# Side-chain swaps in a nanobody against a nucleotidyl transferase domain protein

Our target was the polymerase nucleotidyl transferase domain-containing protein from Actinomycetes.

Target sequence: MIDAATPILKALAAERGFTDLALFGSVARGQSRMDSDVDLLVRPPQGATISDLVDLRELFERVLDRPVDLVTYGGLKAGIDDVIFRDSVAL

Starting nanobody, numbered sequentially along the chain: QVQLQESGGGLVQAGGSLRLSCAASGTISSDDPFGWYRQAPGKEREFVATILGRGFTDYADSVKGRFTISRDNAKNTVYLQMNSLKPEDTAVYYCAVFLLRRRVQVYWGQGTQVTVSS

A model of the two together, with the target as the first chain:
């Protein structure tokens, strides 16, 4: 499911100017559970709004039929961000 | 309920062209993304191309510049034009649709064989 959906997620993001889609969290670490949220990291285009992120997250949830936690690179902070980067898997 | 029927596969010499069709029946929105995937023997299924509801397209690197996906909403049909075919393109090709307006189901076609001889 996630493998077949990945190119669709990337296309949906790219259509809206988002780049560098990556998987992180428990799914990226290989600790996937069928009921786990899908944690995704994305780079928004200049001028993107919170509404743009909410809309993209909702599209991802429709495609994946699972809750999605969508995080941006610009919102990360030192320390916590290092763990996320180390565990992330580029899509 | 949705059904997808691929057609247009066959045997072709390297450098040749084929056009695959994927006819969809059932309740599908013009907003629902379509994709083409392929699976060669002993390999995992891989992404080939996608077309989104508003016309945005994307391709796997291995087919960029050679393959073109297109959509005819009046016929509810998606096409894959495959040019400059290589033996490495030999696979069963599947189309899929992702339904965005319901709790998600991806629907797959049965596949069509493409064989590219050297």
């Amino acid at each position: 499911m996630i493998d077949a959906a990945t190119p669709i997620l990337k296309a949906l993001a790219a259509e809206r100017g988002f780049t560098d889609l990556a998987l992180f969290g428990s799914v990226a670490r290989g600790q996937s559970r069928m009921d786990s949220d899908v944690d995704l990291l994305v780079r928004p285009p200049q001028g993107a709004t919170i509404s743009d992120l909410v809309d993209l997250r909702e599209l991802f949830e429709r495609v994946l039929d699972r809750p999605v936690d969508l995080v941006t690179y610009g919102g990360l902070k030192a320390g916590i961000d290092d763990v996320i980067f180390r565990d992330s898997v580029a899509l | 309920q949705v059904q997808l029927q691929e057609s247009g596969g066959g045997l072709v010499q390297a450098g040749g062209s084929l056009r695959l069709s994927c006819a969809a029946s059932g309740t599908i929105s013009s907003d629902d993304p379509f994709g083409w995937y392929r699976q060669a023997p002993g390999k995992e299924r891989e992404f080939v191309a996608t077309i989104l509801g508003r016309g945005f397209t994307d391709y796997a690197d291995s087919v960029k510049g050679r393959f073109t996906i297109s959509r005819d909403n009046a016929k509810n049909t998606v096409y894959l034009q495959m040019n400059s075919l290589k033996p490495e393109d030999t696979a069963v090709y599947y189309c899929a649709v992702f339904l965005l307006r319901r709790r998600v189901q991806v629907y797959w076609g049965q596949g069509t064989q493409v064989t590219v001889s050297s």

All structures and effects here were computed rather than measured, so real binding may differ.

## Trial 1: Leucine 52 to phenylalanine

Let's begin in the binder's CDR2 loop, with leucine 52 to phenylalanine. The predicted effect was strongly negative. Leu52 had rested against Ala11, Leu12 and Glu15 on a target helix, and with phenylalanine the nanobody could not be placed confidently. Both side chains are hydrophobic, so the likely problem was fitting a broad, rigid ring into leucine's space.

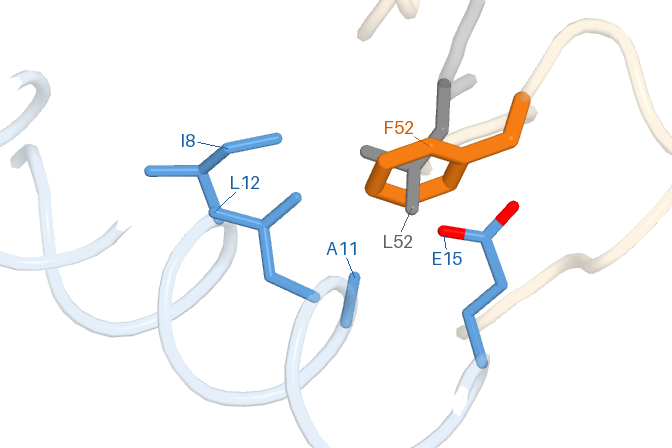
Leucine 52 to phenylalanine, with the old side chain gray, the new one orange and target Ile8, Ala11, Leu12 and Glu15 blue. Throughout, dashed lines are the polar contacts of just the one model drawn; some don't hold up in repeat predictions, and the text doesn't count them.

## Trial 2: Phenylalanine 56 to asparagine, leucine 100 to glutamate

Next came phenylalanine 56 to asparagine in CDR2 and leucine 100 to glutamate in CDR3. Against the parent sequence, meaning the best design so far, the predicted effect was again very negative. Phe56 had covered target Ala11, Ala14 and Glu15, while Leu100 had leaned on target Arg62. You might expect glutamate to pair with that arginine, but no reliable complex emerged. Losing hydrophobic surface at either position could have been responsible.

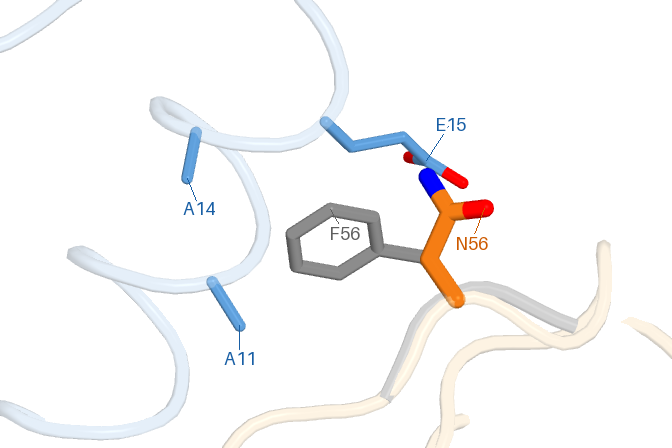
Phenylalanine 56 to asparagine near target Ala11, Ala14 and Glu15, with the variant overlaid on the earlier pose.

## Trial 3: Phenylalanine 98 to asparagine, leucine 100 to phenylalanine

Within CDR3, phenylalanine 98 to asparagine together with leucine 100 to phenylalanine had a large negative predicted effect. Phe98 had met target Ala5 and Ile8, and Leu100 target Arg62; the variant's placement was uncertain. A small polar amide seemed a poor partner for alanine and isoleucine, though the new ring may also have mattered.

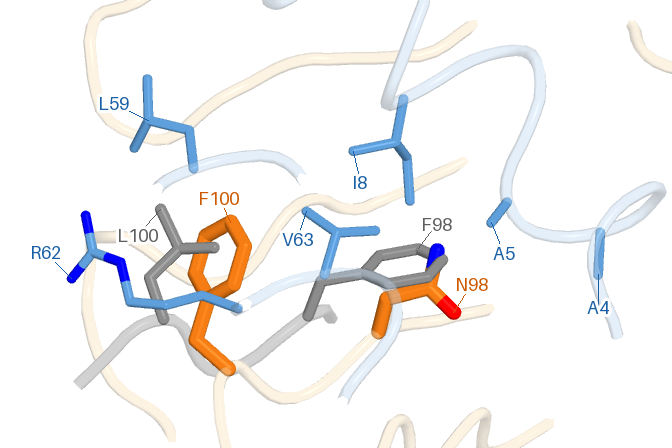
Phenylalanine 98 to asparagine and leucine 100 to phenylalanine, near target Ala5, Ile8, Arg62 and Val63.

## Trial 4: Threonine 50 to methionine

What about threonine 50 to methionine, in CDR2? Its predicted effect was sharply negative. Thr50 had sat against target Ile8, and methionine left no trustworthy arrangement to inspect. Methionine ordinarily suits an isoleucine neighbour, which suggested that its length was the difficulty.

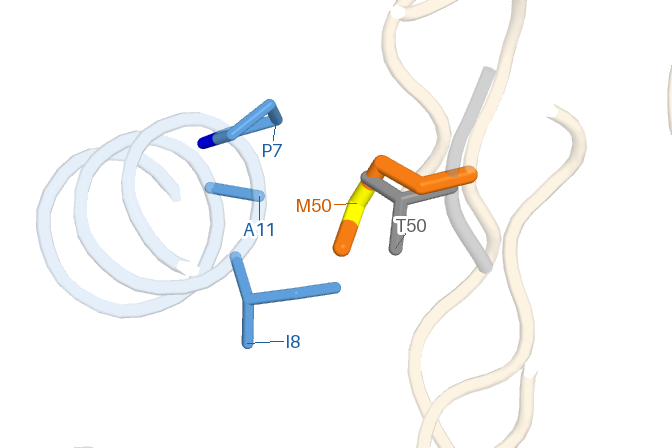
Threonine 50 to methionine, beside target Pro7, Ile8 and Ala11.

## Trial 5: Phenylalanine 56 to glycine, phenylalanine 98 to tyrosine

This trial combined phenylalanine 56 to glycine with phenylalanine 98 to tyrosine, and the predicted effect was heavily negative. Glycine removed the ring lying over target Ala11, Ala14 and Glu15, while tyrosine added a hydroxyl to the ring beside target Ala5 and Ile8. The modelled complex was unreliable, and either swap could have unsettled it.

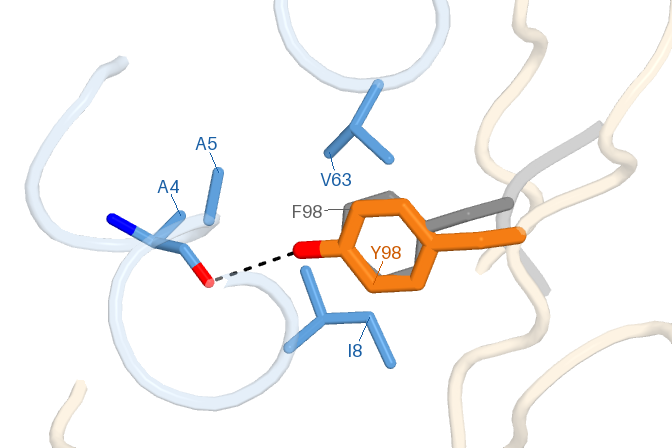
Phenylalanine 98 to tyrosine, with target Ala4, Ala5, Ile8 and Val63.

## Trial 6: Threonine 50 to serine

For threonine 50 to serine, the predicted effect was strongly negative. Serine kept the hydroxyl but lacked threonine's methyl group, and the nanobody no longer had a convincing position on the target. Taken with methionine, this suggested that the spot beside target Ile8 needed a compact, branched side chain.

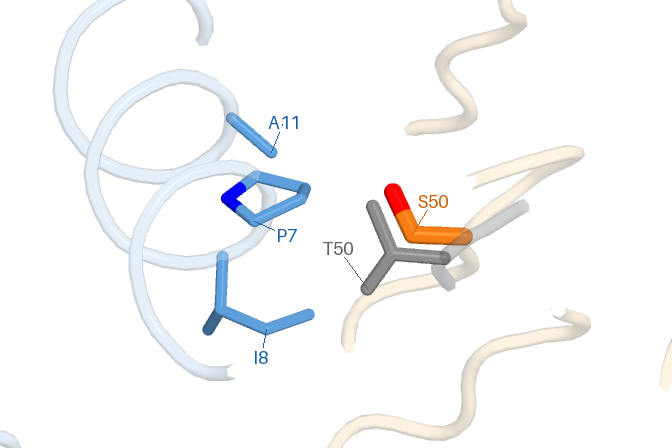
Threonine 50 to serine, beside target Pro7, Ile8 and Ala11.

## Trial 7: Proline 33 to serine

Over in CDR1, proline 33 to serine had a negative predicted effect, though a less severe one. Pro33 had also touched target Ile8, and the serine variant's pose was doubtful. Trading a nonpolar ring for a small polar group probably left that isoleucine less well covered. The starting nanobody was still the parent sequence.

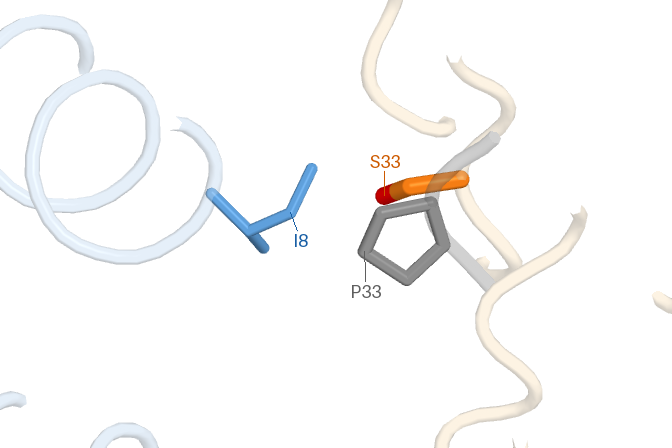
Proline 33 to serine, next to target Ile8.

## Trial 8: Leucine 52 to isoleucine, phenylalanine 98 to tryptophan

Now consider leucine 52 to isoleucine with phenylalanine 98 to tryptophan. The predicted effect was roughly neutral, and neither swap was kept. Ile52 preserved leucine's contacts with target Ala11, Leu12 and Glu15. Trp98 stayed on target Ile8 but reached Val63 in place of Ala5, and the backbone of binder Leu100 gained a hydrogen bond to target Arg62. Both replacements were largely hydrophobic, which may explain the tolerance, although opposing effects could have cancelled.

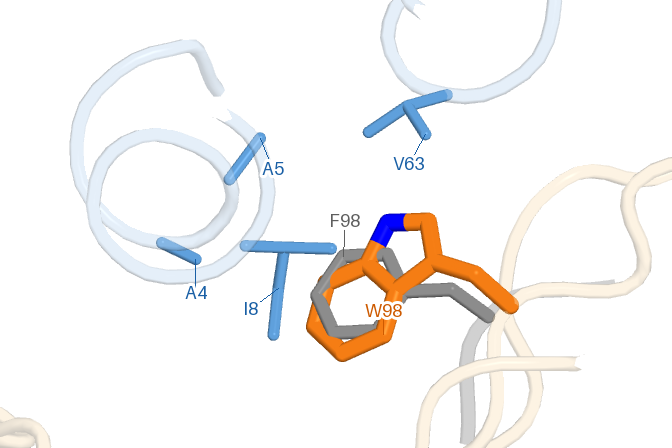
Phenylalanine 98 to tryptophan, with target Ala4, Ala5, Ile8 and Val63.

## Trial 9: Aspartate 58 to tyrosine

Swapping aspartate 58 to tyrosine, in CDR2, had a positive predicted effect. Asp58 had only grazed target Ala11, whereas Tyr58 lay against both Lys10 and Ala11. Remember that lysine has a long hydrocarbon stem beneath its charge. An aromatic ring could plausibly cover that stem and the neighbouring alanine better than a short carboxylate could. Tyr58 joined the parent sequence.

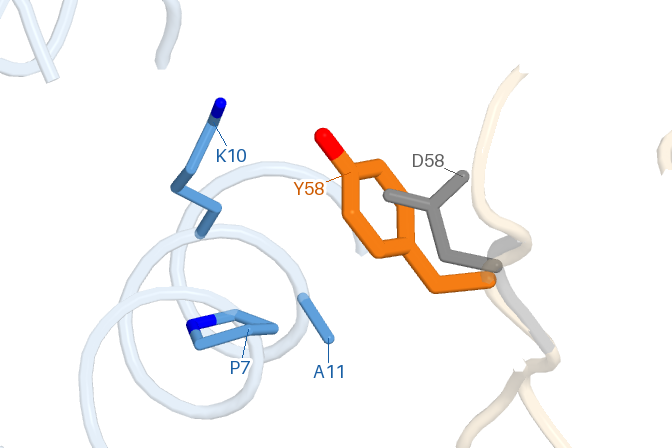
Aspartate 58 to tyrosine, near target Pro7, Lys10 and Ala11.

## Trial 10: Phenylalanine 98 to glycine

On this new background came phenylalanine 98 to glycine, with a strongly negative predicted effect. No side chain remained to meet target Ala5 and Ile8, and the complex lost its well-defined arrangement. Glycine probably left a gap, and may also have loosened CDR3.

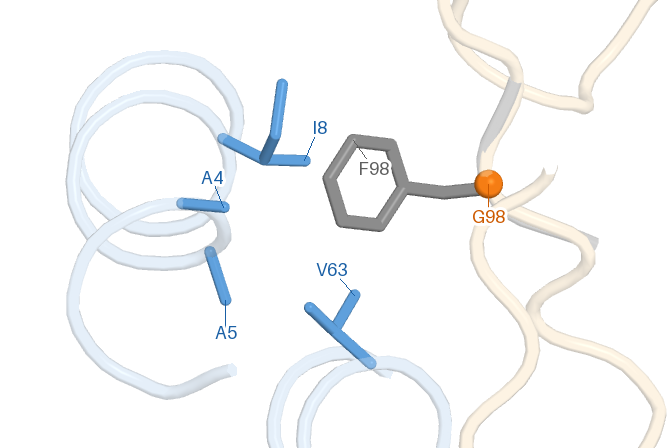
Phenylalanine 98 to glycine near target Ala4, Ala5, Ile8 and Val63, with the variant overlaid on the earlier pose.

## Trial 11: Leucine 52 to tyrosine, leucine 100 to phenylalanine

Leucine 52 to tyrosine arrived with leucine 100 to phenylalanine, and their predicted effect was very negative. Tyr52 still touched target Leu12 and Glu15, and hydrogen-bonded to Glu15 and the Ala11 backbone. Leu100, in this parent sequence, rested on target Val63; Phe100 reached Arg62 as well. Binder Tyr58 also picked up target Ala14, and the backbone of binder Arg101 hydrogen-bonded to target Arg62.

These added contacts did not explain the outcome. A poorly fitting ring at position 52 would agree with the first trial, but that swap was not isolated here.

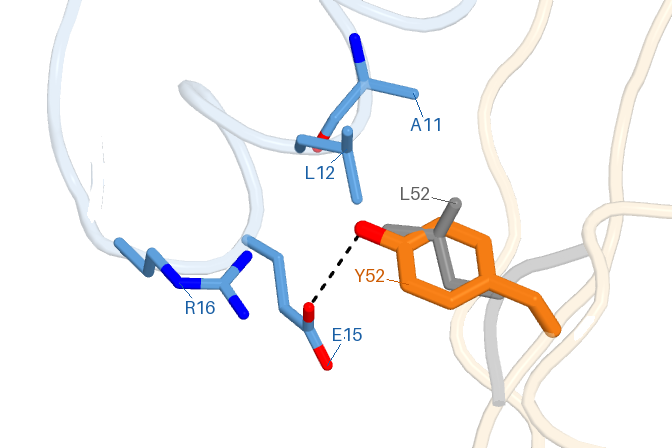
Leucine 52 to tyrosine, with target Ala11, Leu12, Glu15 and Arg16.

## Trial 12: Phenylalanine 98 to tyrosine

Phenylalanine 98 to tyrosine then returned alone, and the predicted effect was negative. Tyr98 kept target Ala5 and Ile8, added Val63 and hydrogen-bonded to the Ala4 backbone. Meanwhile, binder Phe56 lost touch with target Ala11. Since the larger tryptophan had been tolerated in a pair, size seemed an unlikely cause. Perhaps accommodating the hydroxyl cost more than its bond repaid.

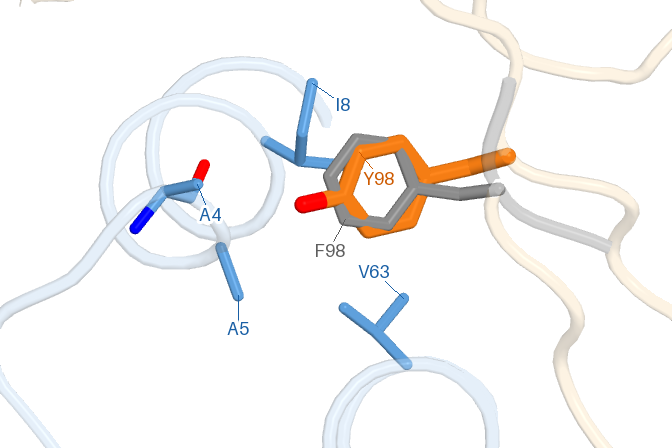
Phenylalanine 98 to tyrosine, beside target Ala4, Ala5, Ile8 and Val63.

## Trial 13: Leucine 52 to valine, arginine 54 to glutamine

In CDR2, leucine 52 to valine plus arginine 54 to glutamine produced a large negative predicted effect. Val52 reached only target Glu15, giving up Ala11 and Leu12, while position 54 merely brushed Glu15 before and after. New hydrogen bonds, from binder Tyr58 to target Lys10 and from the binder's Arg101 backbone to target Arg62, did not compensate. Valine was probably too short, though removing arginine's charge may have contributed.

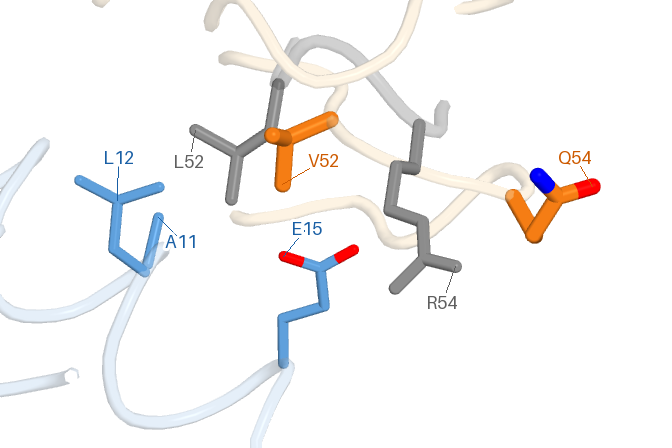
Leucine 52 to valine and arginine 54 to glutamine, near target Ala11, Leu12 and Glu15.

## Trial 14: Threonine 50 to tryptophan

With threonine 50 to tryptophan, the predicted effect was sharply negative. Trp50 touched target Pro7 in addition to Ile8, but notice what happened elsewhere: binder Tyr37, Phe56 and Phe98 lost their packing against target Ala4, Ala11 and Ala5, respectively. The bulky ring seemed to wedge the helix away from its other partners. Tyr58 remained the only swap carried forward.

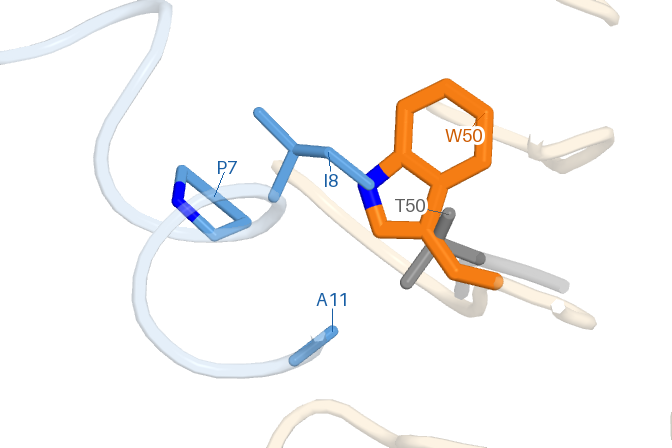
Threonine 50 to tryptophan, beside target Pro7, Ile8 and Ala11.

## Trial 15: Proline 33 to isoleucine, leucine 100 to methionine

Then came proline 33 to isoleucine and leucine 100 to methionine. The predicted effect was positive, and both entered the parent sequence. Ile33 kept proline's contact with target Ile8. Position 100 exchanged its contact with target Val63 for a backbone hydrogen bond to Arg62. Elsewhere, binder Tyr58 reached target Ala14, and binder Arg103 settled against target Asp65. Isoleucine's nonpolar branches or methionine's flexibility may have improved the fit, but we cannot credit either alone.

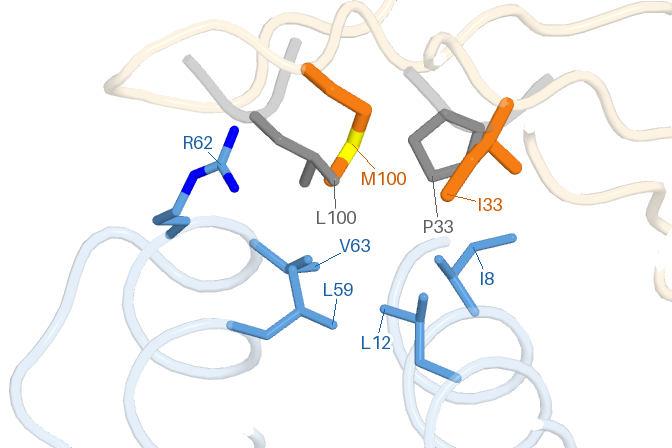
Leucine 100 to methionine and proline 33 to isoleucine, with target Ile8, Leu12, Leu59, Arg62 and Val63.

## Trial 16: Glutamine 105 to proline

Glutamine 105 to proline, in CDR3, had a positive predicted effect and was kept. Gln105 had made no consistent contact, and Pro105 only skimmed target Asp65. The larger changes lay elsewhere: binder Ile33 gained target Leu12, Phe98 gained target Val63, and Met100 gained target Leu59. Binder Tyr58 let go of target Ala14, and binder Arg103 lost both its packing and its salt bridge with target Asp65. Proline restricts the backbone, so it may have reshaped CDR3 in a way that seated the hydrophobic side chains better.

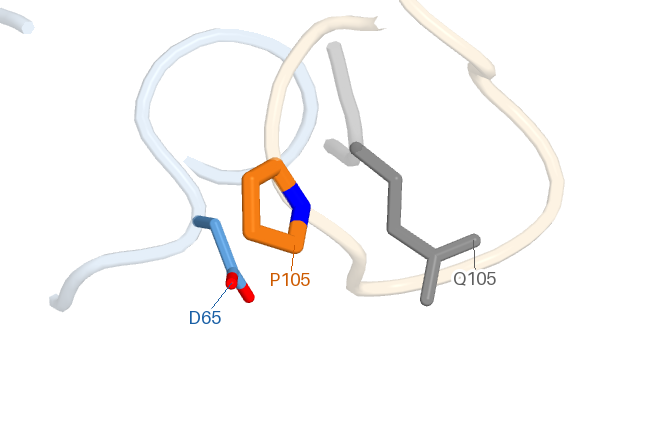
Glutamine 105 to proline near target Asp65, with the old binder overlaid on the new pose.

## The resulting design

That variant was the best overall, carrying Ile33, Tyr58, Met100 and Pro105. Relative to the start, the predicted effect was strongly positive, and the interface was modelled with confidence.

Final sequence: QVQLQESGGGLVQAGGSLRLSCAASGTISSDDIFGWYRQAPGKEREFVATILGRGFTYYADSVKGRFTISRDNAKNTVYLQMNSLKPEDTAVYYCAVFLMRRRVPVYWGQGTQVTVSS

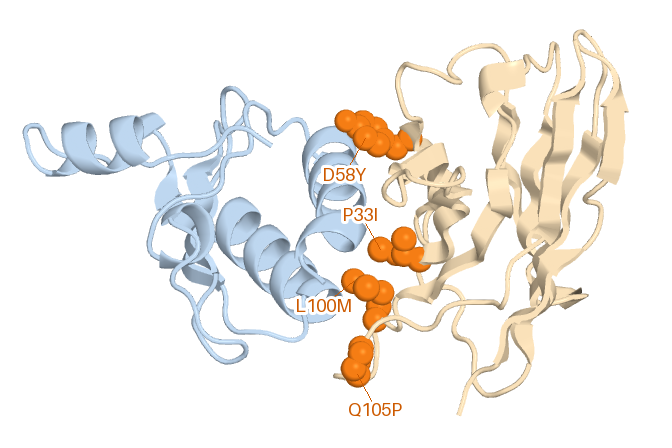
The whole final complex, with the target pale blue, the binder pale orange and side chains differing from the start as orange spheres.

So what did this target want? The predictions favored closely fitted, mostly hydrophobic cover for its helices. Target Ile8 was central, surrounded by the binder's nonpolar Ile33, compact Thr50 and aromatic Phe98. Around target Ala11, they favored a leucine-sized aliphatic chain at binder position 52 and aromatic rings at 56 and 58. Flexible Met100 covered target Leu59, Arg62 and Val63, apparently helped by Pro105 in the same loop.

The binder's Tyr37 and Trp108 at target Ala4, Phe47 at target Pro7 and Val106 at target Met1 were never varied. Binder Arg54 ended in a salt bridge with target Glu15, though close to the like charge of Arg16.

The predictions argued against shrinking or enlarging Thr50, against serine at 33, and against glycine or tyrosine at 98. They also disfavored rings or valine at 52, removing the ring at 56, and glutamate or phenylalanine at 100, although that evidence came mostly from paired swaps. Above all, they favored preserving the snug nonpolar fit over adding hydrogen bonds at its expense.